Interviewer: The target is UPF0102 protein AB57_1130 from Acinetobacter baumannii: MLVAQQLGQWAEQTALKLLKEQNYEWVASNYHSRRGEVDLIVKRGNELIFVEVKARGQGNYGQACEMVTLSKQKKIIKTAMRFLQRYPSYQDFYCRFDVICFDFPQKIAKTVQQDFSKFHYDLQWIENAFTLD

The starting nanobody is: QVQLVESGGGLVQAGGSLRLSCAASGATLIFSFPTWFRQAPGKEREFVAAVYLAIGPDTYLPSVKGRFTISRDNAKNTVYLQMSSLKPEDTAVYYCGGLMMRINGSGMNRAYWGQGTQVTVSS

Predicted complex (target, then binder):
Amino acid sequence: MLVAQQLGQWAEQTALKLLKEQNYEWVASNYHSRRGEVDLIVKRGNELIFVEVKARGQGNYGQACEMVTLSKQKKIIKTAMRFLQRYPSYQDFYCRFDVICFDFPQKIAKTVQQDFSKFHYDLQWIENAFTLD
Amino acid sequence: QVQLVESGGGLVQAGGSLRLSCAASGATLIFSFPTWFRQAPGKEREFVAAVYLAIGPDTYLPSVKGRFTISRDNAKNTVYLQMSSLKPEDTAVYYCGGLMMRINGSGMNRAYWGQGTQVTVSS
Repeated sequence: MLVAQQLGQWAEQTALKLLKEQNYEWVASNYHSRRGEVDLIVKRGNELIFVEVKARGQGNYGQACEMVTLSKQKKIIKTAMRFLQRYPSYQDFYCRFDVICFDFPQKIAKTVQQDFSKFHYDLQWIENAFTLD
Repeated sequence: QVQLVESGGGLVQAGGSLRLSCAASGATLIFSFPTWFRQAPGKEREFVAAVYLAIGPDTYLPSVKGRFTISRDNAKNTVYLQMSSLKPEDTAVYYCGGLMMRINGSGMNRAYWGQGTQVTVSS
């Protein structure tokens, strides 16, 4: 398993834990459509949150907390619409699109660390990340 | 009260054309992501077409690409699906839907769906 894949799996698990600490309930992980994928779907009350999870280490400069590209936003929104049409019980929910990102300032690619929680990282949770018209 | 109303369905011969319309009533709402779905008898709903507000090219179900065109008229708050070269397998109830922004800057959206319009393509 590649280090990047291990980091992505850790980030999704950690993001879900953070969401649960804020009283969100898990609905789905890695929900796929032909057009894209949503990393996490969670709910709280009558709110339904579609979450993109990002994690990046130093050495491959992609800013982890950069805005999700317009292309990726389209795919996520399209997948969310398919979710809502397939599961009509959520039709009365208010929904939003969030990004949770983890930015590791140190290099990770040299050594596979099984417990990424021991690394220093910056965490950002950007609510309503897709509010651009 | 927000309501989506589809129109333009009907019976058409194979190879024919129809234009579906989806009008949003409730005056103050703007579609963020207009979408068409369809549901054939005994099948699950499937995505047909979507257009993004002011962003990029439209997206189509591969089996309708080149035959169907989605468009919108923001002044009328209406979305269209122009269907041509219709085939019997296009027979379905066609639904429009979209994400509507209620309060700009709040970030909350709500999905709305129409009641559907029947399209029947005879061989």

Designer: Every structure and binding change here is a computational prediction, not an observation.

Interviewer: Numbering each chain sequentially, what does the binder edit M101Y do?

Designer: M101, in CDR3, rests against target D133. The edit ranks worse than the start. No reliable pose emerges, so contacts cannot explain why.

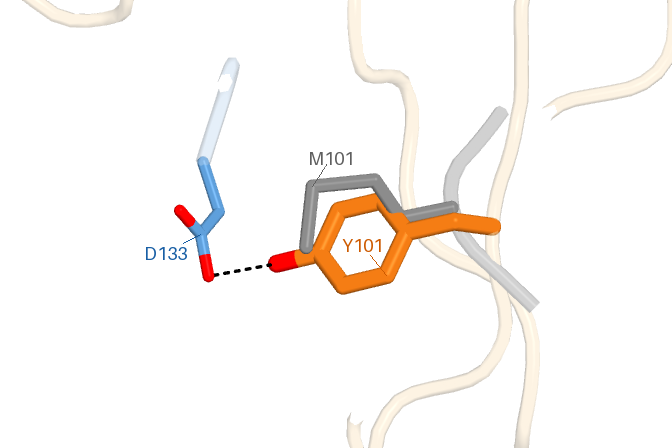
M101Y beside target D133, with the old side chain gray, the new one orange and target residues blue. These views use one predicted model apiece and draw its polar contacts as dashes; the text follows the consensus of the predictions, so the two can differ.

Interviewer: What about A54R, in CDR2?

Designer: A54 has no lasting contact with the target. Arginine ranks worse, again without a dependable pose to interpret.

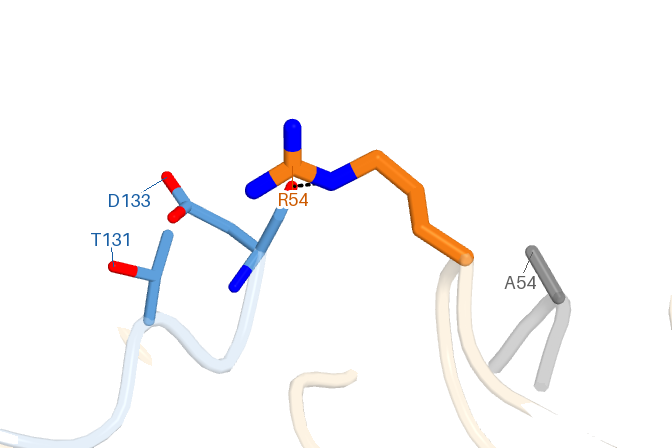
A54R with target T131 and D133.

Interviewer: And F33Y, in CDR1?

Designer: F33 lies against I77, K78 and M81 on a target helix. This step also ranks worse. The pose is uncertain, but a hydroxyl may be costly to bury on that largely greasy surface.

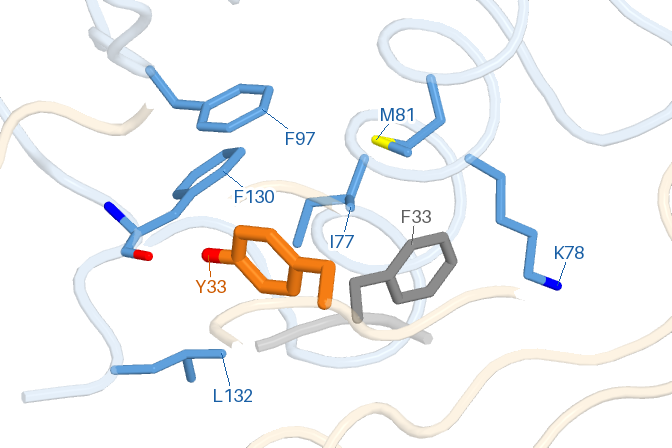
F33Y with target I77, K78 and M81.

Interviewer: How does N109F fare?

Designer: N109, in CDR3, forms a backbone-to-backbone hydrogen bond with C95 on a target strand. Phenylalanine ranks far better, and this design becomes the incumbent, the one later edits build on. The bond survives, while the ring meets target F50, C95, F97 and L132. The pose shifts, bringing binder F33 against target L132. The ring probably fills a hydrophobic patch that small, polar asparagine cannot.

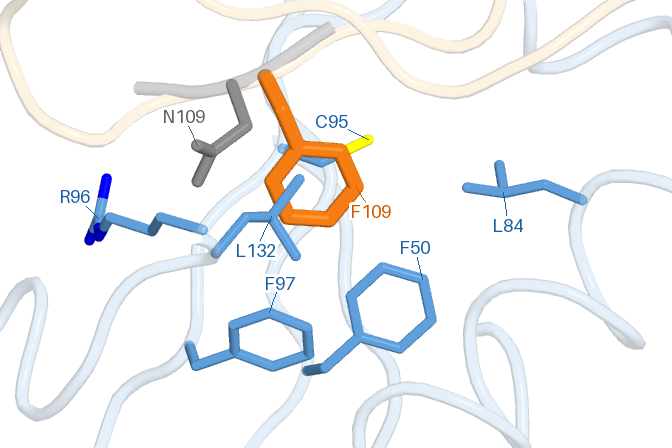
N109F with target F50, C95, F97 and L132.

Interviewer: What happens with Y52L+R110K?

Designer: Y52, in CDR2, touches target K78 and M81. R110, in CDR3, touches target Y94 and forms a salt bridge with D92. The pair ranks better and is carried forward. Both new residues keep those contacts, and K110 adds target F93. Elsewhere, binder R102 pairs with target D133, binder I103 meets target Y94, and binder A111 gains a backbone hydrogen bond with target D92. CDR3 may sit more snugly, but neither edit can be credited separately.

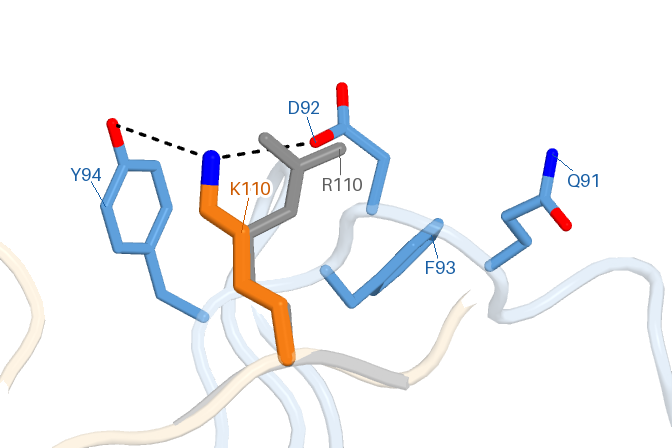
R110K with target D92, F93 and Y94.

Interviewer: What does M101Y do on this incumbent?

Designer: M101 now touches target L132 and D133. The result ranks worse. Tyrosine adds target T131 and a hydrogen bond to the L132 backbone, but the binder's framework loses contacts with target R82, R86 and P88. Accommodating the ring may cost more elsewhere than it gains locally.

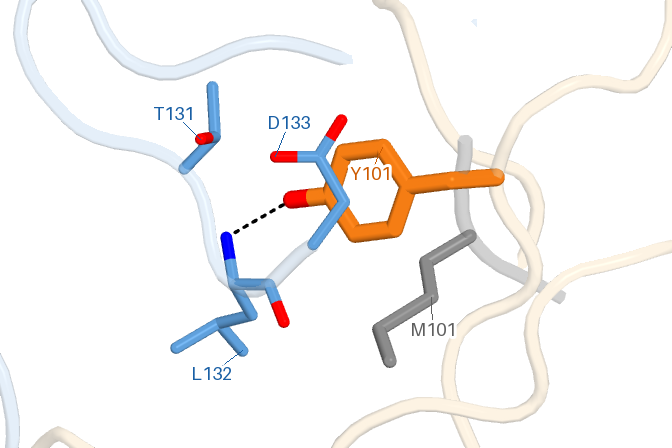
M101Y with target T131, L132 and D133.

Interviewer: And L52F?

Designer: L52 sits against target K78 and M81. Phenylalanine ranks far worse. It trades target M81 for K74, and binder I55 loses target I77. A rigid ring may fit this helix less well, although the earlier tyrosine does reach M81, so shape is only a partial explanation.

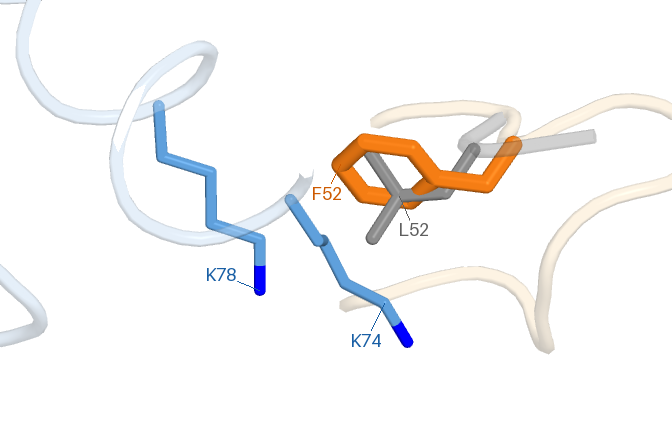
L52F with target K74 and K78, the old binder overlaid on the new pose.

Interviewer: What about M101Y+M108Y, both in CDR3?

Designer: M101 contacts target L132 and D133, and M108 contacts target Y94 and C95. Together the edits rank worse. Y101 adds target T131 and Y108 hydrogen-bonds to target E47 and R96, but CDR2 loses some helix contacts. Given its showing alone, M101Y is the likelier cause.

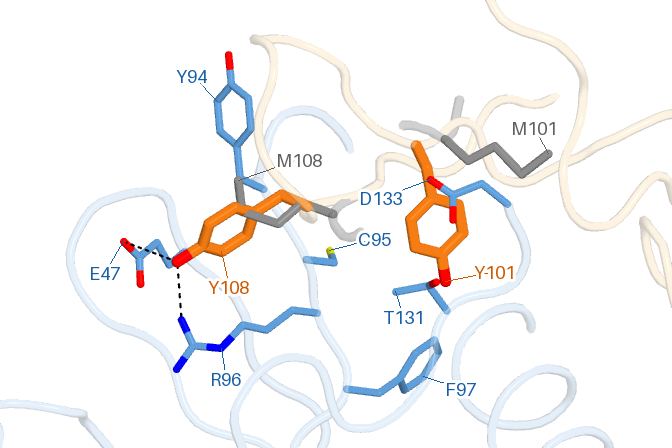
M101Y+M108Y with target E47, Y94, R96, T131 and D133.

Interviewer: How does F33G+G107N turn out?

Designer: F33 spans target I77, M81 and L132, while G107, in CDR3, only grazes target N128 and T131. This design ranks far worse. G33 holds no stable contact, and N107 stays peripheral. Losing the ring probably leaves a hydrophobic gap, though the step does not separate the edits.

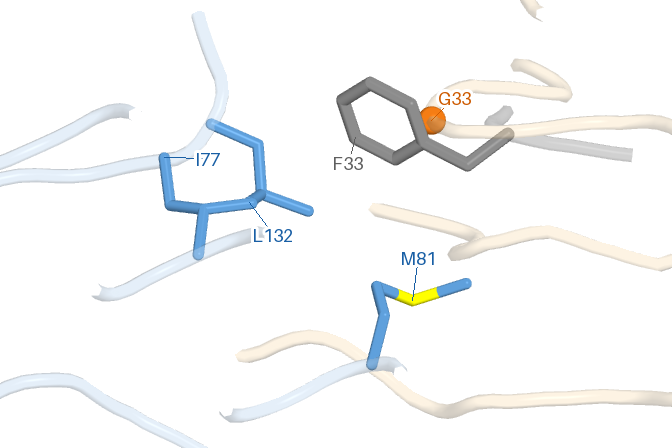
F33G with target I77, M81 and L132.

Interviewer: And T59P+F109R?

Designer: T59, in CDR2, brushes target R82, and F109 nestles among target F50, C95, F97 and L132. The combination ranks far worse. In a shifted pose, P59 has no lasting contact. R109 keeps the backbone bond, touches target T131 and forms a salt bridge with D133, but gives up the hydrophobic contacts. That looks like a poor trade, though proline may also strain the binder's backbone.

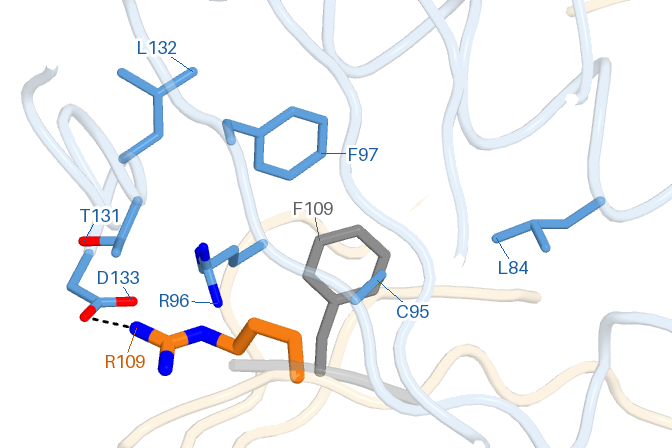
F109R with target C95, F97, T131, L132 and D133.

Interviewer: What comes of I103T+Y112R, in CDR3?

Designer: I103 leans on target Y94, while Y112 touches target Q91 and hydrogen-bonds to D92. The ranking is about the same, so the incumbent stays. T103 loses its contact and R112 forms a salt bridge with target D92, while the bridges to target R86 and D133 disappear. With a few new contacts elsewhere, gains and losses plausibly cancel.

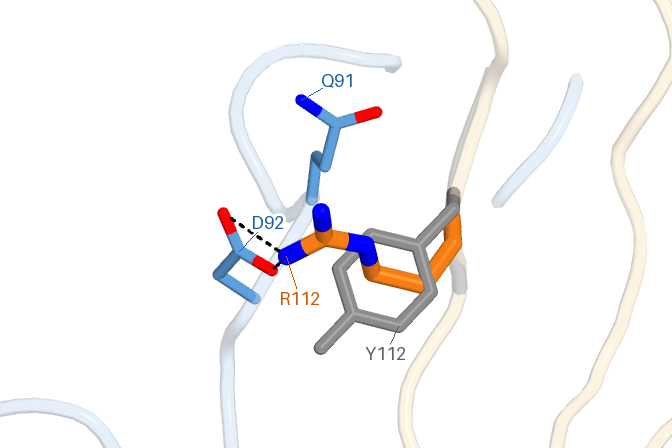
Y112R with target Q91 and D92.

Interviewer: What about M108Y alone?

Designer: M108 lies along target Y94 and C95. Tyrosine ranks roughly level with the incumbent and is not kept. It adds hydrogen bonds to target E47 and R96, which may merely replace bonds to water. This supports M101Y as the liability in the earlier pair.

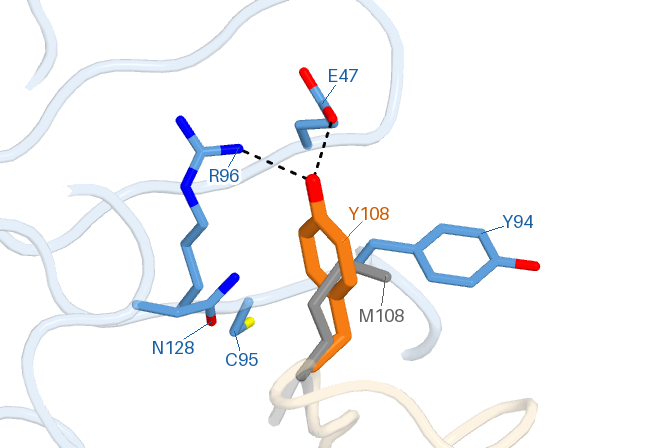
M108Y with target E47, Y94, C95 and R96.

Interviewer: And I55W+N104Y?

Designer: I55, in CDR2, touches target K74, I77 and K78, and its backbone hydrogen-bonds to K78. N104, in CDR3, skims target Y94. The pair ranks worse. W55 gives up target K78 but reaches L70, Q73 and L132, with hydrogen bonds to K74 and L132. Y104 finds no stable partner, and CDR3 loses several contacts, including its salt bridge to target D133. Either larger residue might unsettle that loop.

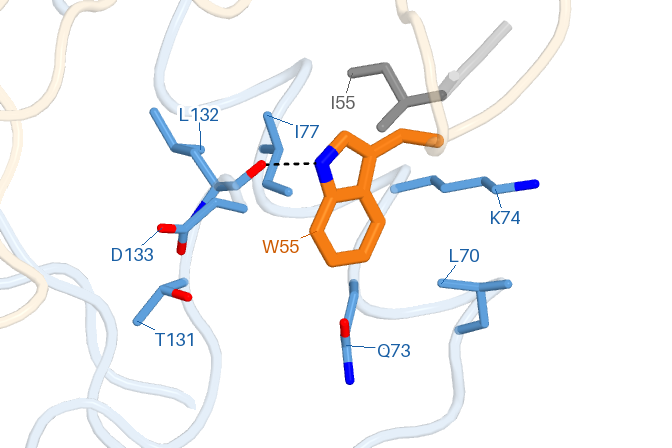
I55W with target L70, Q73, K74, I77 and L132.

Interviewer: What does I55S do?

Designer: It replaces the same isoleucine, lying across target K74, I77 and K78. Serine ranks worse. It keeps no steady hold on the helix, probably being too short and polar to cover target I77 and the lysines' hydrocarbon stems.

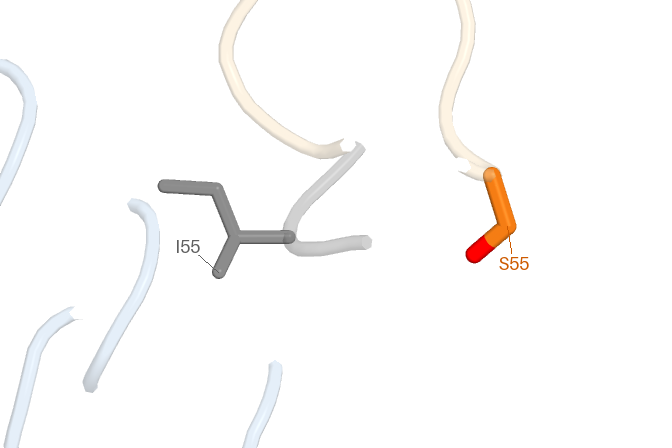
I55S, the old binder overlaid on the new pose, with no target residue near enough to draw.

Interviewer: And I55S+M101Q?

Designer: I55 has those helix contacts, and M101 meets target L132 and D133. This step ranks far worse. S55 only grazes target K74, Q101 keeps just target L132, and binder K110 and A111 lose their bonds to target D92. The drop exceeds that of I55S alone, suggesting that polar glutamine substitutes poorly for methionine here.

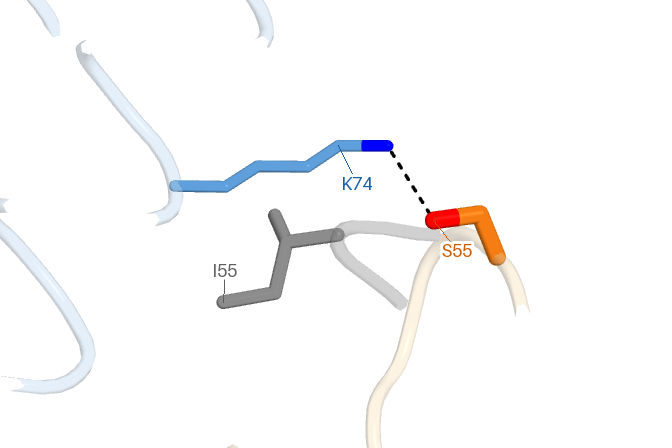
I55S with target K74, the old binder overlaid on the new pose.

Interviewer: Which design is best overall?

Designer: The one carrying Y52L+N109F+R110K. It ranks far better than the start, with moderate confidence in its predicted interface: QVQLVESGGGLVQAGGSLRLSCAASGATLIFSFPTWFRQAPGKEREFVAAVLLAIGPDTYLPSVKGRFTISRDNAKNTVYLQMSSLKPEDTAVYYCGGLMMRINGSGMFKAYWGQGTQVTVSS

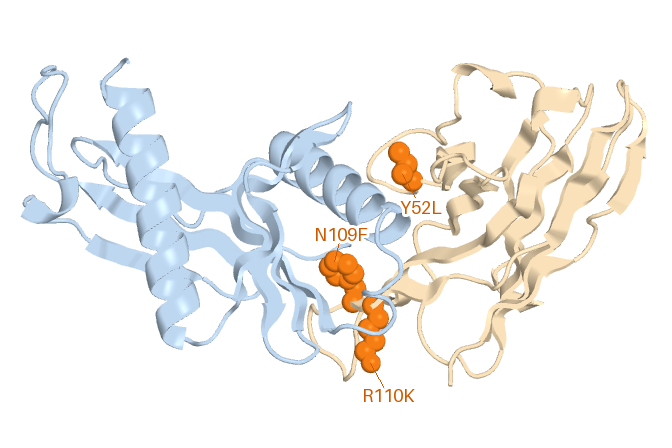
The final complex, target pale blue and binder pale orange, with side chains changed from the start as orange spheres.

Interviewer: What does this target want from a binder?

Designer: The predictions favor well-fitted hydrophobic side chains, most clearly phenylalanine at binder position 109, against target F50, C95, F97 and L132. Along the target helix from K74 to M81, they favor the binder's plain aromatic F33 and aliphatic L52 and I55. Beside target L132 and D133, they prefer flexible methionine at 101.

Around that core, the favored design keeps CDR3 backbone bonds to target C95 and D92, plus salt bridges from binder E44, R102 and K110 to target R86, D133 and D92, respectively. L52 and K110 improve on their original residues only as a tested pair.

The predictions disfavor tyrosine at binder positions 33 and 101, phenylalanine at 52, arginine at 54 and serine at 55. Paired edits also caution against removing the rings at 33 and 109. Extra hydrogen bonds or salt bridges do not by themselves promise stronger predicted binding, especially when they displace existing contacts.